Engineer: The target is the DUF4333 domain-containing protein from Mycobacteroides abscessus: MRTLPKEQAEMLAKQRIEDATGTKFDSLVCNGPLDAIVGATQRCVLIANGEKAGVTLTTTKIEGDKINFDAEVDDHRLPG

The starting antibody Fv, numbered sequentially along each chain, is: VH: EVQLQQSGPELVKPGASVKVSCKASGYSSRFYFIYWVKQNHGESLEWIAYIFELIDKIFYNQKFQGKATVTLDKSSSTAFMHLNSLTSEDSAVYYCARQTFSHNFWGQGTLVTVSA VL: QAVVTQESALTTSPGETVTLTCRSSTGAITGKYNANWVQEKPDHLFSGLIGVFNKRYPGVPARFSGSLTGDKAVLTITGAQTEDEAIYFCALQHNNQIVFGGGTKLTVL

Predicted structure:
């Protein structure tokens, strides 16, 4: 099954959120890879300044070998 | 329904200071950007500062360094902007706005008039 | 400092497609800027339209769309309505700084 591997998804999602906010974060850790199927999702955790926020990646478009996705940060922080 | 409620209008003399408040109600989550914006004579907008609540950092427009200080009281969900050493050029309507990836809300504005 | 430029005024008619542009004096904005679009209606009523990743905020009509192309951000209103008569501001965000454009007054006749 074709996927965006976990480590690549983490790197690209972190970069996109940093670009979108103009701010550096500590890390972003995903539960797994992102499937190359439009509408597929993956849950990740963004870590910033000792805080945690959920992030959902959603595959939006497949262009040849490129897997396009959105990254959406939850409006609430995660526990502990 | 989320509402941003700003403090009322201020009429002050040159050299005074003001503190504008902006309270969010009806929303249980934090906002990741809290902006302060100046509207000059009902026309142009200038960004003053934003609070990035997720990382507890504050970023200022260089033009407003030393003029404005912004803070957030998380327990009351109230952001504050303090403007010091006011002159007539500071007379404007000041807005707060709060943004997440999924929402964007604006306050009603606070008129600040600096008059001798 | 960057200067962000918008059309000062545009006129359209109900049902027409209109595009508003937002340019940075520093050149290309694709891949480096977050572009936000905000609507100001009478009595200083500000509403966000387009935010991070060119996403429409909930409740914003589908006729509004945002895009980034080379040196500009574009707001497109496909099938303009009379209630779309307003002032539209873009805000470009990069490197922890935000710059507003001068605003475009849209008239719908």
């Amino acid at each position: 099954m074709r996927t965006l591997p976990k480590e690549q998804a983490e790197m690209l999602a972190k970069q996109r959120i940093e670009d979108a906010t103009g701010t550096k974060f500590d890390s972003l850790v995903c539960n797994g890879p992102l499937d190359a199927i439009v509408g597929a999702t993956q849950r990740c955790v963004l870590i910033a300044n000792g805080e945690k926020a959920g992030v959902t990646l959603t595959t939006t478009k497949i262009e040849g070998d490129k897997i396009n996705f959105d990254a959406e940060v939850d409006d609430h922080r995660l526990p502990g | 329904e989320v509402q941003l409620q700003q403090s009322g209008p201020e009429l002050v003399k040159p050299g005074a200071s003001v503190k504008v408040s902006c309270k969010a109600s009806g929303y249980s989550s934090r906002f990741y950007f809290i902006y302060w914006v100046k509207q000059n004579h009902g026309e142009s907008l200038e960004w003053i500062a934003y609070i990035f609540e997720l990382i507890d950092k504050i970023f200022y427009n260089q033009k407003f360094q030393g003029k404005a200080t912004v803070t957030l009281d998380k327990s009351s969900s109230t952001a504050f902007m303090h403007l010091n050493s006011l002159t007539s050029e500071d007379s404007a309507v000041y807005y707060c706005a709060r943004q997440t990836f999924s929402h964007n809300f604006w306050g009603q504005g606070t008129l600040v008039t600096v008059s001798a | 400092q960057a200067v962000v430029t918008q059309e000062s005024a545009l006129t359209t008619s109900p049902g027409e497609t209109v595009t508003l542009t937002c340019r940075s004096s520093t050149g290309a904005i694709t891949g480096k800027y977050n572009a936000n679009w905000v609507q100001e209606k009478p009595d200083h009523l500000f509403s966000g339209l387009i935010g991070v990743f060119n996403k429409r905020y909930p409740g914003v009509p589908a006729r509004f769309s945002g895009s980034l192309t080379g040196d500009k951000a574009v707001l497109t209103i496909t099938g303009a309505q009379t209630e779309d008569e307003a002032i539209y501001f873009c805000a470009l965000q990069h490197n922890n700084q935000i710059v507003f454009g001068g605003g475009t007054k849209l008239t719908v006749l």

Analyst: Every structure and every effect on binding here is a computational prediction, not a measurement.

Engineer: What does VH E53T do to binding?

Analyst: Predicted binding is unchanged. With either residue at this CDR-H2 position, the antibody has no reliable placement on the target, so there are no contacts to interpret. The starting design remains the reference.

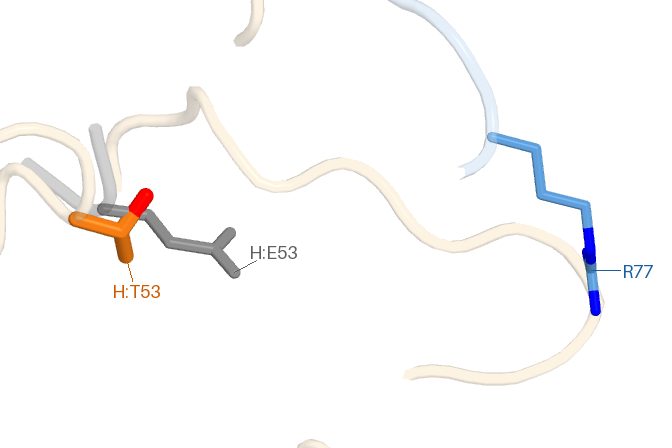
VH E53T near target R77, with the old side chain gray, the new one orange and target residues blue. Here and below, any dashes link polar atoms that lie close in one sampled model; some don't hold up in repeat predictions, and the text doesn't count them.

Engineer: How does the VH L54F mutant compare with the reference?

Analyst: It is predicted to bind better and becomes the reference. A defined binding mode appears, with this CDR-H2 phenylalanine against target F25, L46, A48, E51, K52 and A53. The broad ring probably covers this partly hydrophobic patch better than leucine can.

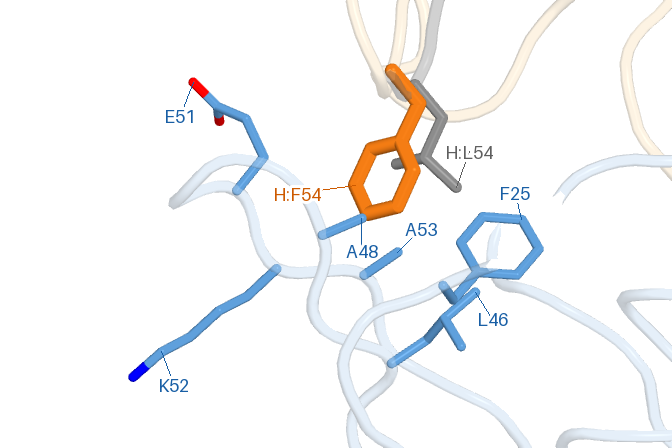
VH L54F with target F25, L46, A48, E51, K52 and A53.

Engineer: Is VH D56Y favourable?

Analyst: It is predicted to be neutral and is not kept. The CDR-H2 aspartate only grazes target N49, and tyrosine finds no lasting partner. VL N96 gains contact with target G22, while VH F54 loses target L46 and VL K55 loses its salt bridge to target D70.

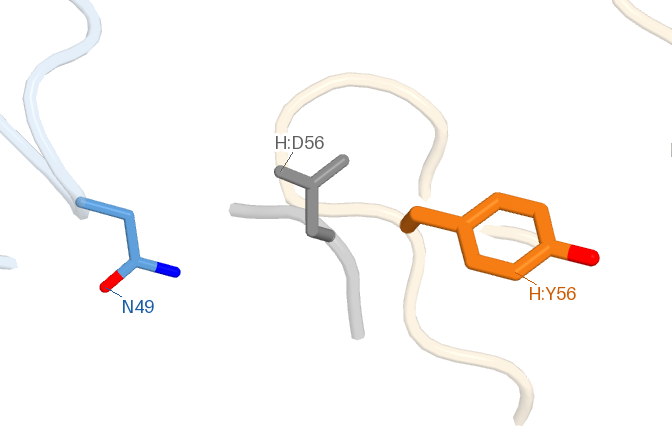
VH D56Y beside target N49.

Engineer: Does VH H103S weaken binding?

Analyst: No, predicted binding is much stronger, making this the new reference. The CDR-H3 histidine hydrogen-bonds to target D75, which serine merely brushes. However, VH S29 gains a backbone-to-backbone hydrogen bond with D75, and VL K55 settles against target D70. The smaller residue may let neighbouring loops seat better.

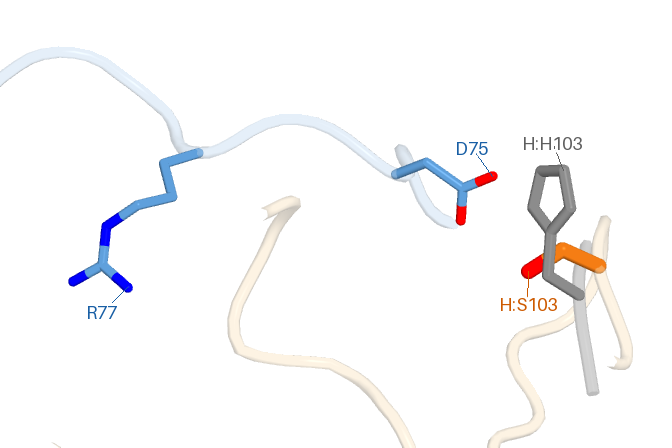
VH H103S with target D75 and R77.

Engineer: How does affinity change with VH S29R, I55H and T100K together?

Analyst: Predicted affinity falls sharply, with no dependable binding mode left, so the reference stays. In it, VH S29 lies along target D75 to R77 and hydrogen-bonds to the backbone of D74 and D75. VH I55 rests on target T23, and VH T100 hydrogen-bonds to D75. Longer side chains may crowd that loop, but no single mutation can be blamed.

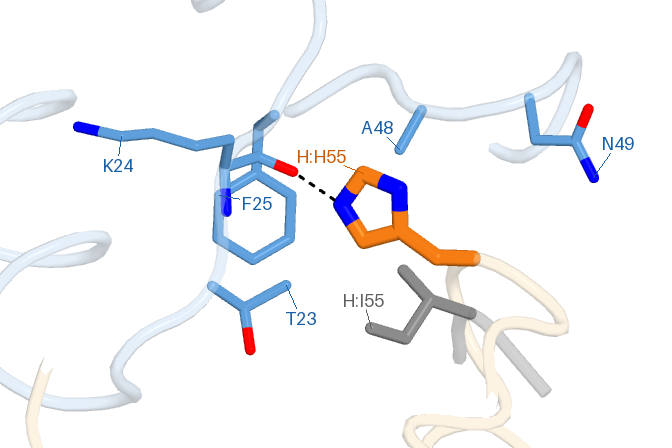
VH I55H with target T23, K24, F25, A48 and N49.

Engineer: What follows from combining VH F54I, VH F101D and VL K55S?

Analyst: Modelled binding becomes much weaker and the placement uncertain, so all three are dropped. They remove the VH F54 ring, the VH F101 ring lying on target I17, T21, E72 and V73, and the VL K55 salt bridges to target D70 and E72. Aspartate near E72 could also be repelled, though the effects cannot be separated.

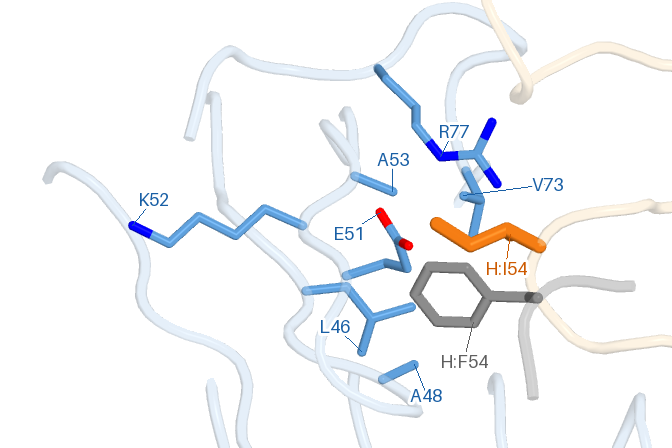
VH F54I with target L46, A48, E51, K52, A53, V73 and R77.

Engineer: How does a mutant with VH S28G, F31S and F52L compare?

Analyst: It is predicted to bind far worse, docks unreliably and is set aside. VH S28 is peripheral, but VH F31 in CDR-H1 covers target T21, F25, L46, A53 and V73, and VH F52 in CDR-H2 meets target T23 and F25. Losing two rings from this surface is a plausible cause.

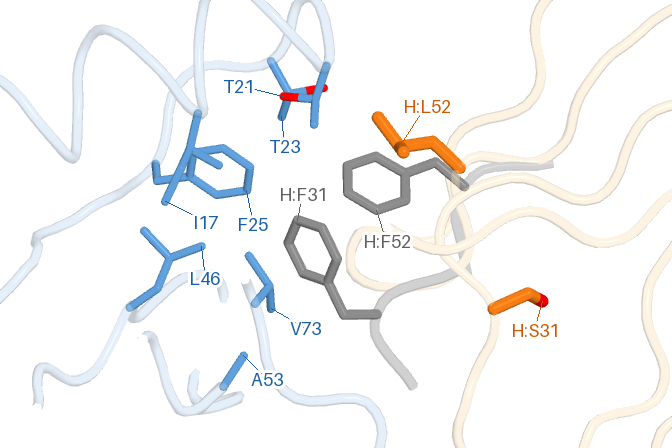
VH F31S and F52L, laid onto the earlier design's pose, with target I17, T21, T23, F25, L46, A53 and V73.

Engineer: Is VH S28D a favourable change?

Analyst: No, it is predicted to be strongly unfavourable and is discarded. Serine skims target D75 and R77, while aspartate holds no contact. VH S29 loses its backbone bond to D75, and VH R30 switches its salt bridge from target E51 to D75. The cost may lie in this CDR-H1 rearrangement.

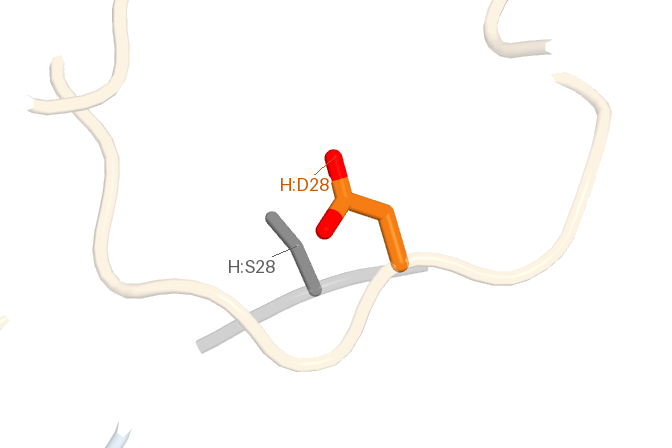
VH S28D, with the old binder laid onto the new pose and no target residue close enough to draw.

Engineer: Does VH F52L alone make a weaker binder?

Analyst: Yes, far weaker in the prediction, so phenylalanine stays. The ring sits against target T23 and F25, and with leucine the complex has no trustworthy arrangement. Hydrophobicity alone seems insufficient here. This mutation could by itself account for the result with VH S28G and F31S.

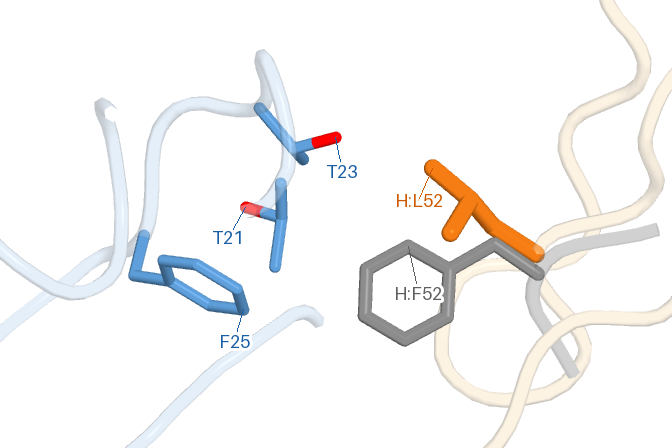
VH F52L with target T21, T23 and F25.

Engineer: What happens to affinity with VL N96H?

Analyst: Predicted affinity rises, and this becomes the reference. Histidine keeps the CDR-L3 asparagine's hydrogen bond to the target G22 backbone and also lies against G22 and T23, which probably helps. Elsewhere, VH F31 reaches target I17 and VH S103 hydrogen-bonds to target D75, although a few other contacts lapse.

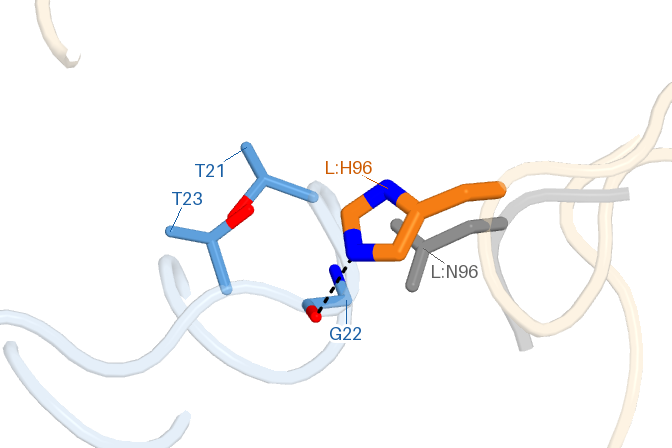
VL N96H with target T21, G22 and T23.

Engineer: What consequence does VL N34Q have?

Analyst: Essentially none is predicted, so the reference is unchanged. Glutamine at this CDR-L1 position still touches target A20 but loses asparagine's hydrogen bond to its backbone. That bond appears dispensable.

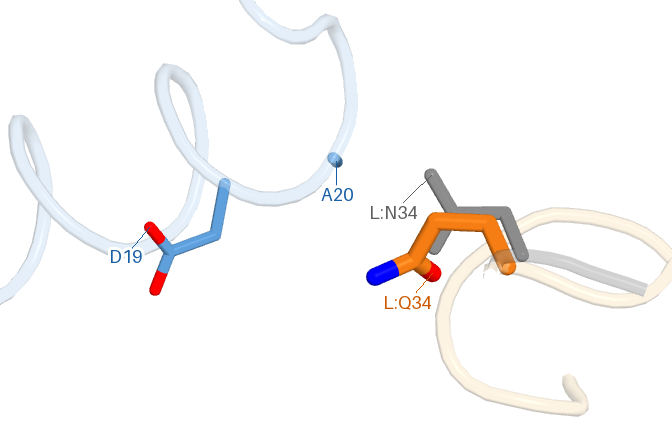
VL N34Q with target D19 and A20.

Engineer: How does VH S102R with VL N34Q and VL F53Y compare?

Analyst: It is predicted to bind better, and all three enter the reference. In CDR-H3, arginine exchanges serine's hydrogen bond to target D75 for salt bridges with target E72 and D74. In CDR-L2, tyrosine leaves target R16, keeps A20, adds D70 and A71, and hydrogen-bonds to the A71 backbone. VL Q34 again just rests on A20. Since it is neutral alone, the gain probably involves the arginine, the tyrosine or both.

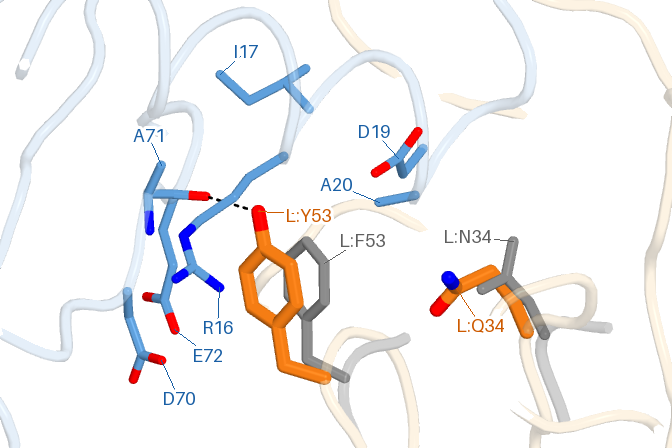
VL F53Y and N34Q with target R16, I17, D19, A20, D70, A71 and E72.

Engineer: Is VH S28D favourable on this reference?

Analyst: It is predicted to be neutral and is not adopted. Serine grazes target H76, aspartate grazes D75 to R77, and VL Q34 slips off target A20. The earlier CDR-H1 rearrangement does not recur, so the effect seems to depend on the surrounding design. The contacts do not show why.

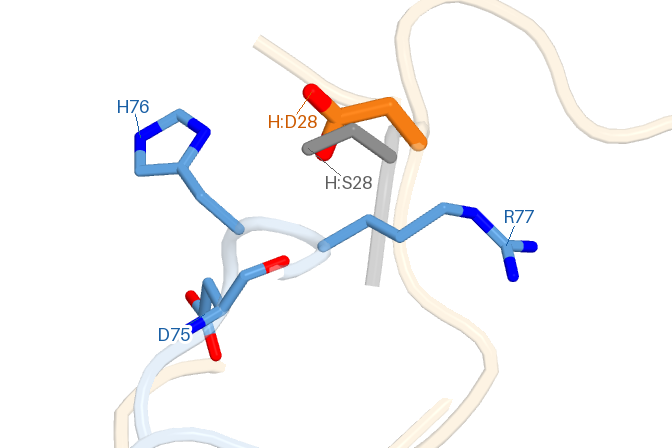
VH S28D with target D75, H76 and R77.

Engineer: Does VH F52V weaken binding?

Analyst: Yes, predicted binding drops steeply, and the reference stands. Valine hardly reaches target T23 and loses F25. VH F31 also loses target L46, VH F101 loses target A20, and VH R30 comes near the like-charged target R77. Like leucine, valine probably cannot fill the ring's space.

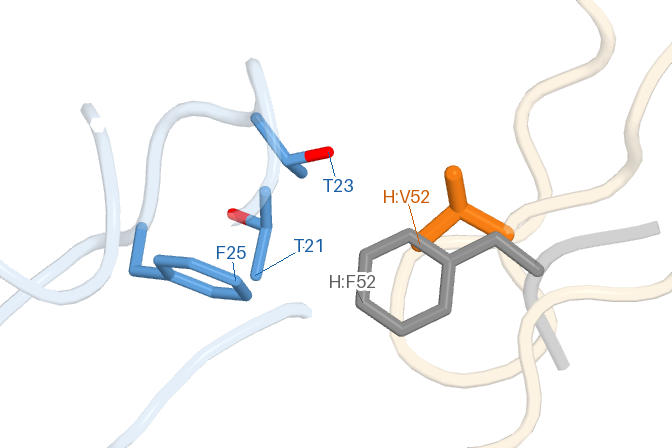
VH F52V with target T21, T23 and F25.

Engineer: How does affinity respond to VH Y50F, F52L and F101L?

Analyst: Predicted affinity falls a long way, and none is retained. VH position 50 only brushes target T21 either way. VH L52 trades target T23 and F25 for T21, while VH L101 keeps target I17 and gains A71 but loses A20, T21, E72 and V73. The antibody shifts, and VH T100 lets go of target D75. Because VH F52L is already damaging alone in an earlier design, the other two cannot be judged.

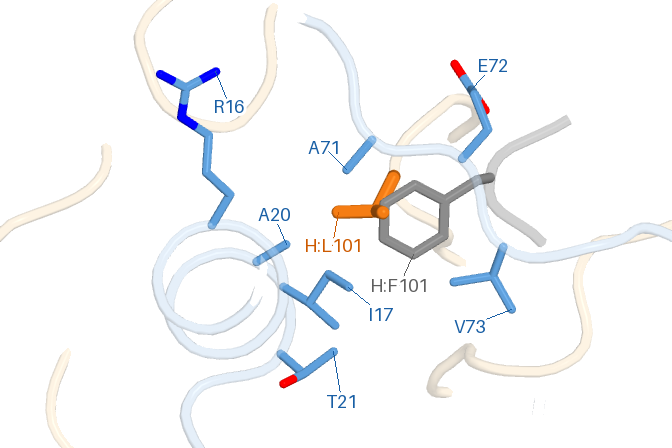
VH F101L with target R16, I17, A20, T21, A71, E72 and V73.

Engineer: Which design is best overall?

Analyst: The one carrying VH L54F, H103S and S102R with VL N96H, N34Q and F53Y. It is predicted to bind far better than the start, with a confidently modelled interface.

Its sequence is: VH: EVQLQQSGPELVKPGASVKVSCKASGYSSRFYFIYWVKQNHGESLEWIAYIFEFIDKIFYNQKFQGKATVTLDKSSSTAFMHLNSLTSEDSAVYYCARQTFRSNFWGQGTLVTVSA VL: QAVVTQESALTTSPGETVTLTCRSSTGAITGKYQANWVQEKPDHLFSGLIGVYNKRYPGVPARFSGSLTGDKAVLTITGAQTEDEAIYFCALQHNHQIVFGGGTKLTVL

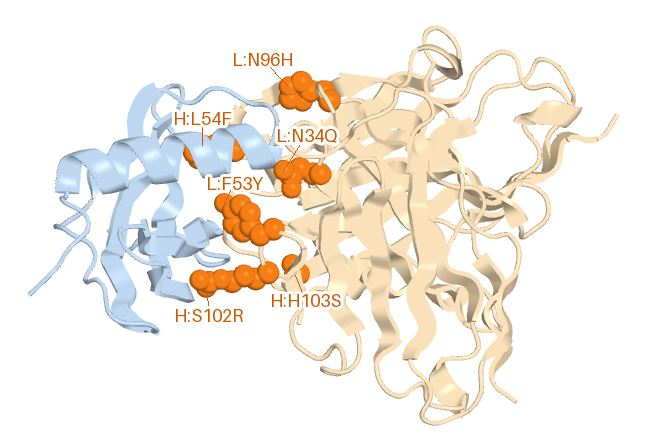
The final complex, with the target pale blue, the binder pale orange and side chains that differ from the start as orange spheres.

Engineer: What does this target want from a binder?

Analyst: The predictions favor aromatic rings at VH 31, 52, 54 and 101, covering the surface around target I17, T21, F25, L46, A53 and V73. Single mutations support this at VH 52 and 54, while the evidence at VH 31 and 101 comes from contacts and combined mutants.

Around that core, they favor positive charges facing acids: VH R30 at target E51, VH R102 at E72 and D74, and VL K55 at D70 and E72. VL H96 and Y53 combine ring contact with hydrogen bonds to the target backbone at G22 and A71. Near target D75, VH T100 supplies a hydrogen bond, and serine is preferred to histidine at VH 103.

The clearest thing to avoid is a smaller aliphatic residue at VH 52. Combinations that strip several rings or put long basic residues at VH 29 and 100 also fare poorly, and aspartate at VH 28 is neutral at best.